Mutating a minibinder against a Rhodoblastus NTF2 family protein

The target was a nuclear transport factor 2 (NTF2) family protein from Rhodoblastus, or possibly one domain of it.

Target sequence: MTQNDLRGFLPDDPDRLQSDFVRQALDARSDLEKFMGFFHDDATIAIVGGIYDYAFSGVYRGRENILALLRRIDAEIEMSDHRILNLVVDGDKIALRRSTLVRHRGTAAARRLILGNLATMRDGKVAELHEYVDTAWLKKMSGADD

The starting minibinder, 78 residues long: MEESWGWSIIEIVIEFEGEDPADVAIQGAFIHVRLKKRGIKPKDRYPLKLKILEKALGKDEETIDKVVEEYVEKFRKR

Backbone model:
């Protein structure tokens, strides 16, 4: 009796999604030392937004660069209440649509954002992560338009 | 040339710049899996994903499946 056949086609109901890895990684996001344990030392994160200039957009290679990025983000943005909305699993590929409450520390602006993540897994850890976010909202929230 | 799944989705997200990028990414991934299950080879998946998203982005799963089937049939007849 196995549940593996259902992972790629799970319904949109977050309570029925049984991806322990994704839940554990999201729960660890505020503890960067623990969070980095979900990544290979040579992993990459690509933050992909719209066409607007965004301070965190780019490709970050290796544990040290990723950690520096995440520290920069955490210095400007407080994130909480991560909710899995949709999950697609296909072999070593995971696509995630999630909701996260985001508060800008400098302006106190807060909004629940919808984010997308695409992960390529290798030996149980993230080798490549892409994050999709509407950078226009993040820029507005930071006060850069002012 | 075959590209990684993630880079192909980045190109699609850019193509649909007026849409929520998370929605484009997740539905692009869903369509990719469906094309794979229907036997579409890696090199042919990107152009079909683009056409299917143009027609079905934001629709429910059943509607997306119907559009996938339509385009797979067209692809196989050419």
């Amino acid at each position: 009796m196995t549940q593996n056949d259902l992972r790629g086609f799970l319904p949109d109901d977050p309570d029925r999604l049984q991806s322990d890895f994704v839940r554990q990684a999201l729960d660890a996001r505020s503890d960067l030392e623990k969070f980095m344990g979900f990544f290979h030392d040579d992993a990459t994160i690509a933050i992909v937004g719209g066409i607007y200039d965004y301070a965190f957009s780019g490709v970050y290679r290796g544990r040290e660069n990723i950690l520096a990025l995440l520290r920069r983000i955490d210095a400007e943005i407080e994130m909480s209440d991560h909710r899995i909305l949709n999950l697609v699993v296909d072999g070593d590929k995971i696509a995630l649509r999630r909701s996260t409450l985001v508060r800008h520390r400098g302006t106190a602006a807060a909004r629940r954002l919808i984010l997308g993540n695409l992960a390529t897994m290798r030996d149980g850890k993230v080798a490549e992560l892409h994050e999709y976010v509407d950078t226009a909202w993040l820029k507005k929230m930071s006060g850069a338009d002012d | 040339m075959e590209e990684s799944w993630g880079w192909s989705i980045i190109e699609i997200v850019i193509e649909f710049e007026g849409e929520d990028p998370a929605d484009v990414a997740i539905q692009g991934a869903f369509i990719h899996v469906r094309l794979k299950k229907r036997g579409i080879k890696p090199k042919d998946r990107y152009p079909l994903k683009l056409k299917i998203l143009e027609k079905a982005l934001g629709k429910d799963e059943e509607t997306i499946d119907k559009v996938v089937e339509e385009y797979v049939e067209k692809f196989r007849k050419r």

The site lay mainly on the target's beta strands, where nonpolar Val48, Val88, Ala95 and Leu118 and aromatic Tyr132 mixed with charged Asp90, Lys93, Arg97 and Glu128. The binder met it with its first two helices. All structures and binding effects here were predicted by computer, and none was measured. Each trial made one mutation in the parent, meaning the best design up to that point.

Trial 1. Glutamine went in place of Trp5, which lay in the binder's first helix against the target's Lys93, Ile94, Ala95 and Leu118. If this swap was made, the prediction ran, binding would be worse. The variant could not be placed reliably on the target, perhaps because a polar amide was a poor substitute for a broad ring on this largely nonpolar patch.

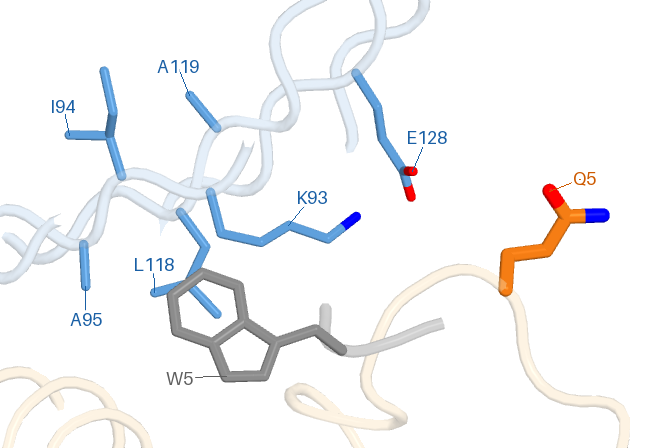
Glutamine in place of Trp5, overlaid on the parent's pose near target Lys93, Ala95 and Leu118, with the old side chain gray, the new one orange and target residues blue. Throughout, dashed lines are the polar contacts of just the one model drawn; some don't hold up in repeat predictions, and the text doesn't count them.

Trial 2. Leucine went in place of Gly6, which only grazed the target's Leu118, His130 and Tyr132. The variant was expected to bind more tightly than its parent. Leu6 settled against target Lys93, Leu118 and Ala119, probably filling space that glycine left empty, and leucine also favors a helix more than glycine does. This became the parent.

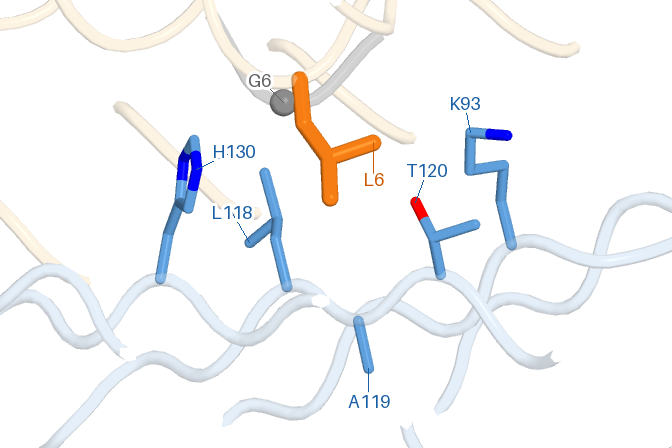
Leucine in place of Gly6, with target Lys93, Leu118 and Ala119.

Trial 3. Glutamine went in place of Ile26, a second-helix residue resting on the target's Ala95, Leu96, Arg97 and Gly116. With it, the modelled binder held the target far less avidly. No dependable pose emerged. Burying an amide without hydrogen-bond partners is costly, which may have been the trouble here.

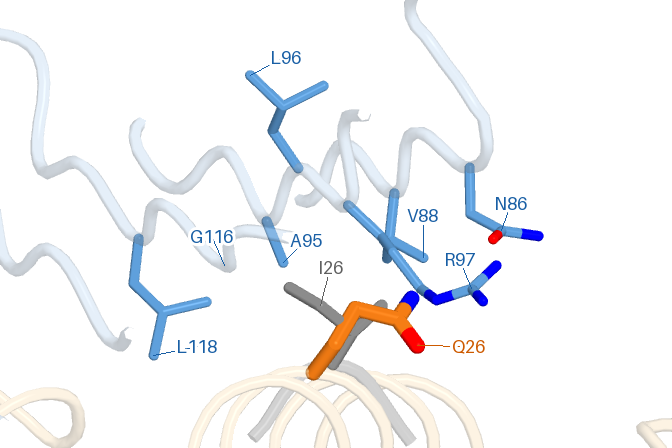
Glutamine in place of Ile26, with target Ala95, Leu96 and Arg97.

Trial 4. Methionine went in place of Glu61, in the fourth helix, which had no lasting contact with the target. The predicted call was a large reduction in binding. Met61 made no lasting contact either, so the interface offered no explanation.

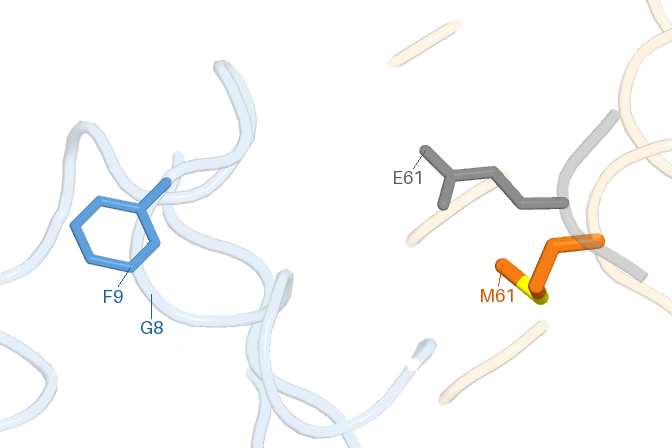
Methionine in place of Glu61, with target Gly8 and Phe9.

Trial 5. Tyrosine went in place of Ile10, which touched the target's Val48 and Tyr132 and made a backbone hydrogen bond with the latter. If tyrosine stood here, binding was predicted to be better. Tyr10 kept the Val48 contact and the hydrogen bond, while binder Leu6 gained target Glu128 and His130, and binder Ile26 reached target Val88. The ring may have helped by seating both helices more snugly. The mutation was carried forward alongside Leu6.

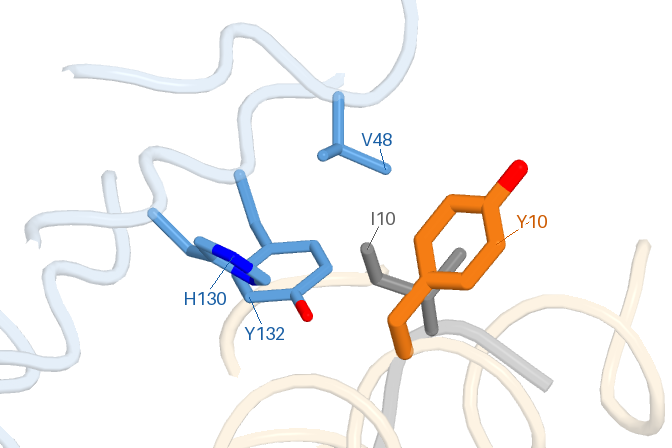
Tyrosine in place of Ile10, with target Val48, His130 and Tyr132.

Trial 6. Methionine went in place of Val13, which leaned on the target's Tyr132 from the first helix. This variant was computed to bind far less tightly than the parent. Met13 still met Tyr132, but binder Trp7 lost its hydrogen bond to target Glu128 and its contact with His130. The longer side chain may have nudged the helix out of position.

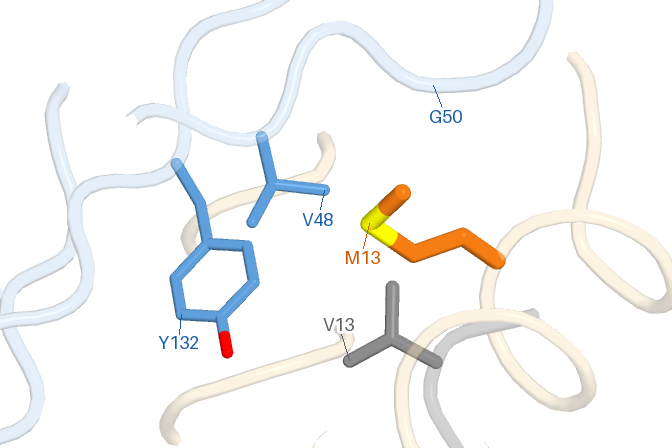
Methionine in place of Val13, with target Val48 and Tyr132.

Trial 7. Tyrosine went in place of Leu6, by then in contact with the target's Leu118, Ala119, Glu128 and His130. With tyrosine, predicted binding was much less avid. The new residue kept those contacts and added hydrogen bonds to target Ala119 and Thr120. However, the bonds from binder Trp7 to target Glu128 and from binder Tyr10 to target Tyr132 disappeared. The bulky ring apparently gained its own contacts at its neighbors' expense.

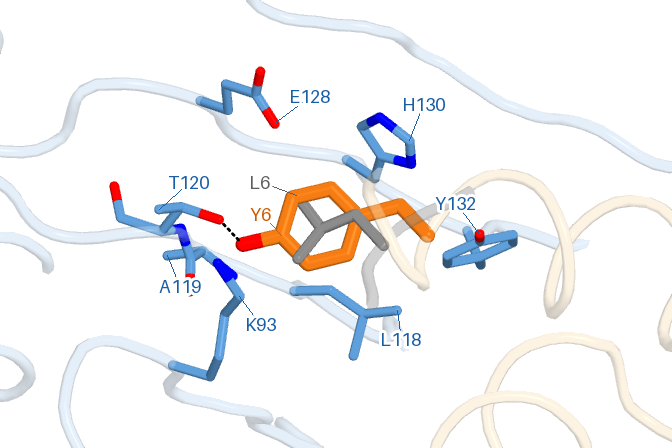
Tyrosine in place of Leu6, with target Leu118, Ala119, Thr120 and Glu128.

Trial 8. Glutamine went in place of Val13, the small branched residue on the target's Tyr132. The call was for sharply reduced binding in the model. Gln13 still touched Tyr132, but the binder shifted and its Pro21 left that ring. Methionine and glutamine differ in polarity yet both outreach valine, suggesting that shape mattered here.

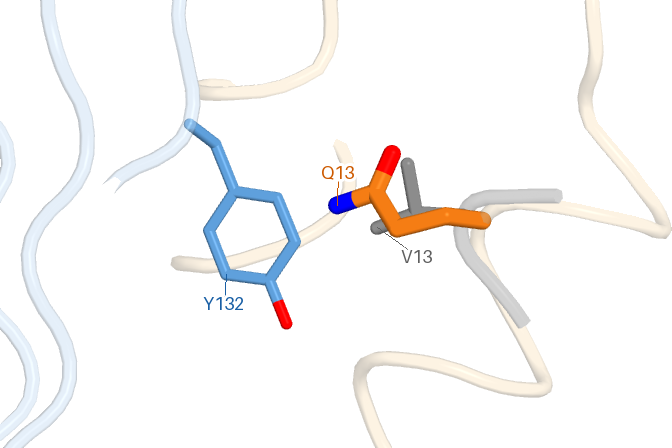
Glutamine in place of Val13, with target Tyr132.

Trial 9. Glycine went in place of Pro21, which sat early in the second helix against the target's Tyr132, Val133 and Asp134. If that ring was removed, binding was expected to be far worse. Gly21 merely brushed Tyr132, and binder Ile26 lost target Val88. Proline probably supplied both a packing surface and a rigid start to the helix.

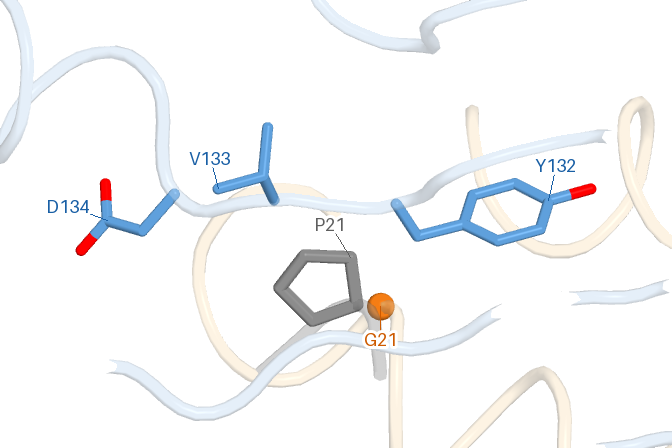
Glycine in place of Pro21, with target Tyr132, Val133 and Asp134.

Trial 10. Glycine went in place of Leu6, restoring the starting residue where leucine met the target's Leu118, Ala119, Glu128 and His130. The variant was predicted to bind much less tightly than the parent. Gly6 again made only glancing contact, so leucine seemed to matter with Tyr10 present too. With glycine apparently too small and tyrosine too large, the space looked suited to something in between.

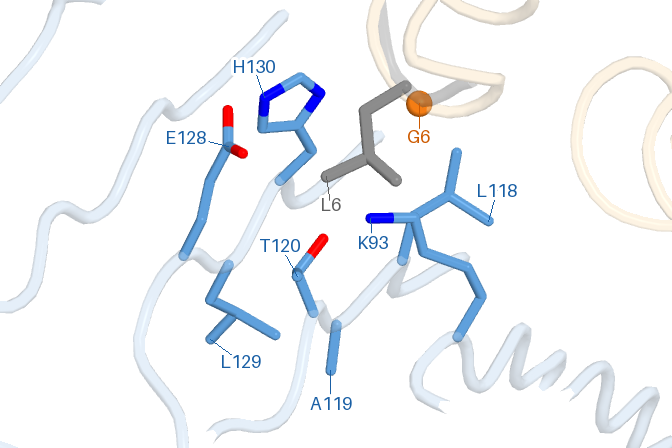
Glycine in place of Leu6, with target Leu118, Ala119, Glu128 and His130.

Trial 11. Lysine went in place of Ile26, which now covered the target's Asn86, Val88, Ala95, Leu96 and Arg97. With lysine, the binder looked likely to bind far less avidly, and its position on the target was uncertain. As with glutamine, a polar group probably sat badly where isoleucine had packed, and a positive charge near Arg97 may have added repulsion.

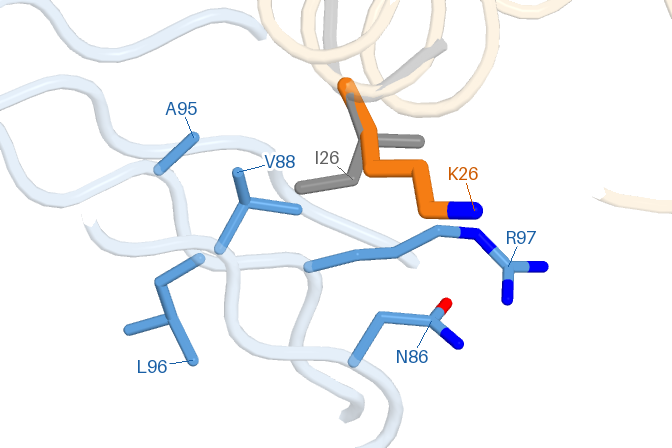
Lysine in place of Ile26, with target Val88, Ala95 and Arg97.

Trial 12. Phenylalanine went in place of Trp5, then touching the target's Lys93, Ile94 and Ala95. The predicted call was little or no change in binding. Phe5 lay against target Lys93 and Leu118. Set beside the glutamine result, this suggested that a smaller aromatic ring could do the same job. The parent kept its tryptophan.

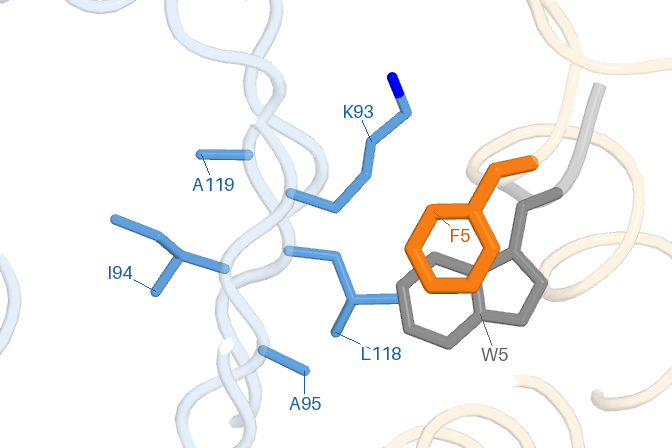
Phenylalanine in place of Trp5, with target Lys93, Ala95 and Leu118.

Trial 13. Proline went in place of Phe30, which rested on the target's Val88 from within the second helix. If proline took this spot, modelled binding was far worse. No clear binding arrangement was found. Proline cannot donate the backbone hydrogen bond a helix needs, so a distorted helix was as plausible a cause as the missing ring.

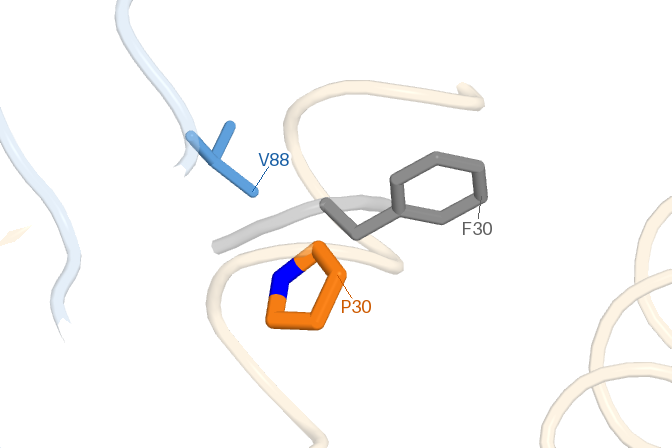
Proline in place of Phe30, with target Val88.

Trial 14. Tyrosine went in place of Ala25, whose methyl group pointed from the second helix onto the target's Tyr132. The variant was expected to bind far less tightly than the parent. It had no trustworthy pose, possibly because a large ring could not fit where the helix ran so close to the target.

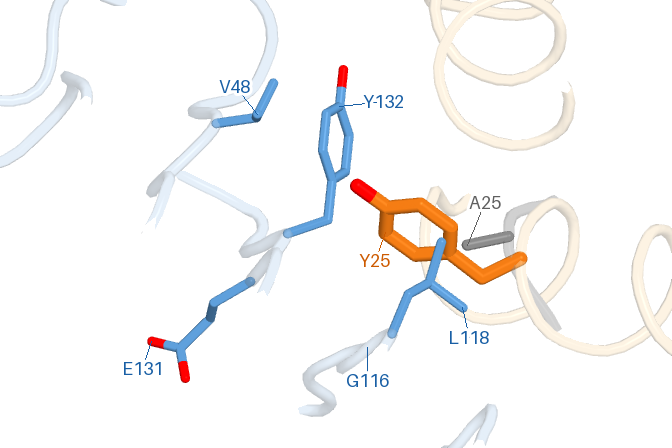
Tyrosine in place of Ala25, with target Gly116, Leu118 and Tyr132.

Trial 15. Lysine went in place of Ala22, which sat against the target's Ile114 and Leu115. With this mutation, the computed binding was less avid. Lys22 kept both contacts, but binder Pro21 lost target Tyr132 and Val133, and binder Tyr10 lost its backbone hydrogen bond. A new bond from binder Ser4 to target Glu128 apparently did not compensate. Making room for the long, charged side chain may have loosened the grip around Tyr132.

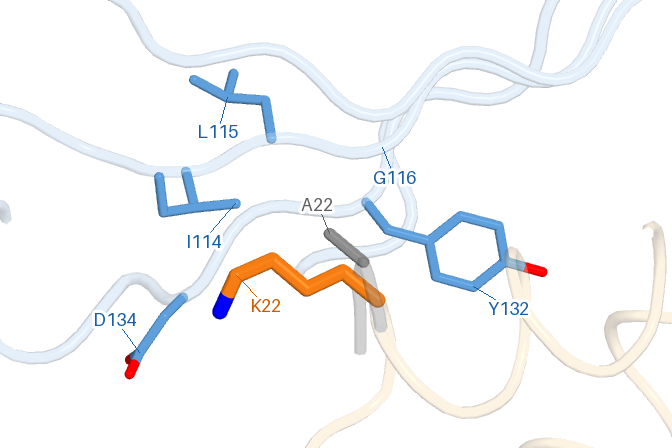
Lysine in place of Ala22, with target Ile114, Leu115 and Tyr132.

Trial 16. Leucine went in place of Ala25, the alanine facing the target's Tyr132. The prediction called for reduced binding. Leu25 reached target Ala95, Gly116 and Asn117 as well as Tyr132, but the binder moved, and its Trp7 let go of target Glu128 and His130. The extra bulk seemed to fit only by displacing the first helix.

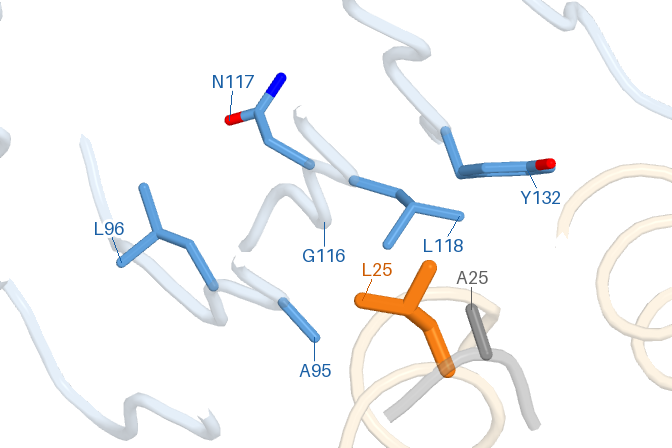
Leucine in place of Ala25, with target Ala95, Gly116, Asn117 and Tyr132.

Trial 17. Lysine went in place of Val33, which touched the target's Asp90 from farther along the second helix. If lysine was put here, the binder was predicted to bind better. Lys33 lay along target Val88, Val89 and Asp90, hydrogen-bonded to the Val89 backbone and formed a salt bridge with Asp15. Binder Trp7 also gained target Val48. A long, positively charged side chain probably suited this acidic edge better than valine did. The variant became the parent.

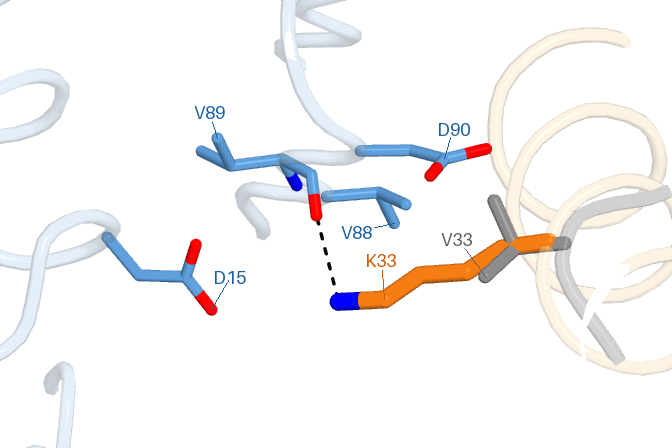
Lysine in place of Val33, with target Asp15, Val88, Val89 and Asp90.

Trial 18. Valine went in place of Ala25, now nestled against the target's Leu118 and Tyr132. The variant was modelled as binding much less tightly than the parent. Val25 kept both contacts, but binder Trp7 lost target Ala46, Val48 and Val59. All three larger residues tried here had set the design back, pointing to a tight space, though size alone did not explain why leucine had cost less than valine.

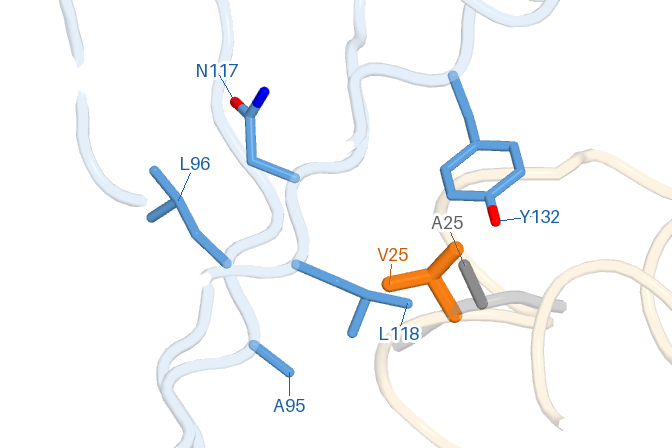
Valine in place of Ala25, with target Leu118 and Tyr132.

Trial 19. Leucine went in place of Tyr10, which met the target's Val48 and Tyr132 and held the backbone hydrogen bond to Tyr132. With leucine, binding was expected to be less avid. Leu10 preserved all of this, yet binder Trp7 came away from target Ala46, Val48 and Val59. Tyrosine had now outdone both isoleucine and leucine, perhaps through the way it positioned its neighbors.

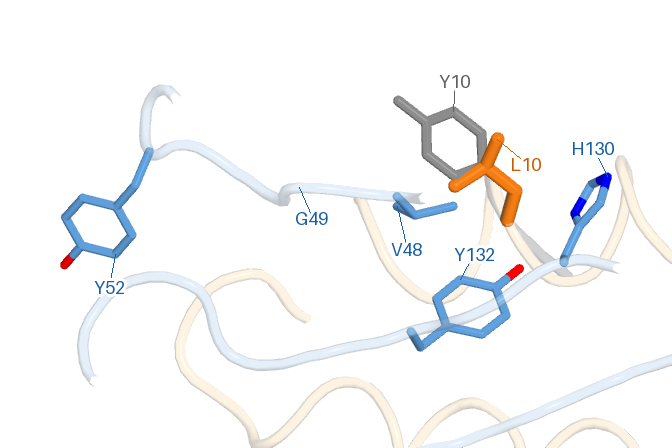
Leucine in place of Tyr10, with target Val48, His130 and Tyr132.

The best design overall came from trial 17 and carried leucine in place of Gly6, tyrosine in place of Ile10 and lysine in place of Val33. It was predicted to bind far better than the start, with a confidently modelled interface.

Final sequence: MEESWLWSIYEIVIEFEGEDPADVAIQGAFIHKRLKKRGIKPKDRYPLKLKILEKALGKDEETIDKVVEEYVEKFRKR

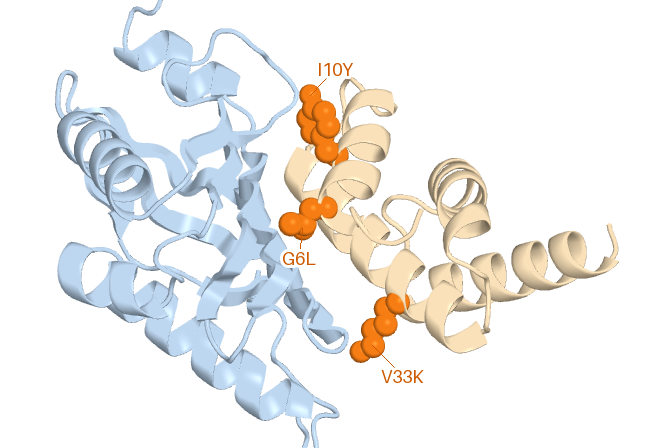
The whole final complex, with the target pale blue, the binder pale orange and the side chains that differ from the start as orange spheres.

On the binder's first helix, the predictions favored an aromatic ring at position 5 by target Lys93 and Leu118, a medium-sized leucine at 6 on target Leu118 and His130, tyrosine at 10 over target Val48, and compact valine at 13 on target Tyr132. Binder Trp7 was never mutated, but often lost contacts in variants with weaker predicted binding.

On the second helix, they favored proline at 21 and small alanines at 22 and 25, close against target Tyr132, Ile114 and Leu118. Nonpolar isoleucine at 26 and phenylalanine at 30 covered the area around target Val88, and lysine at 33 reached target Asp15. The salt bridges from binder Asp23 to target Arg97 and from binder Lys36 to target Asp90 went untested.

The predictions argued against polar side chains at 5 and 26, extra bulk at 13, 22 and 25, glycine or tyrosine at 6, glycine at 21, proline at 30 and, for reasons unclear, methionine at 61. Overall, they favored a closely fitted nonpolar center with complementary charge at its edge, and side chains that added contacts without dislodging their neighbors.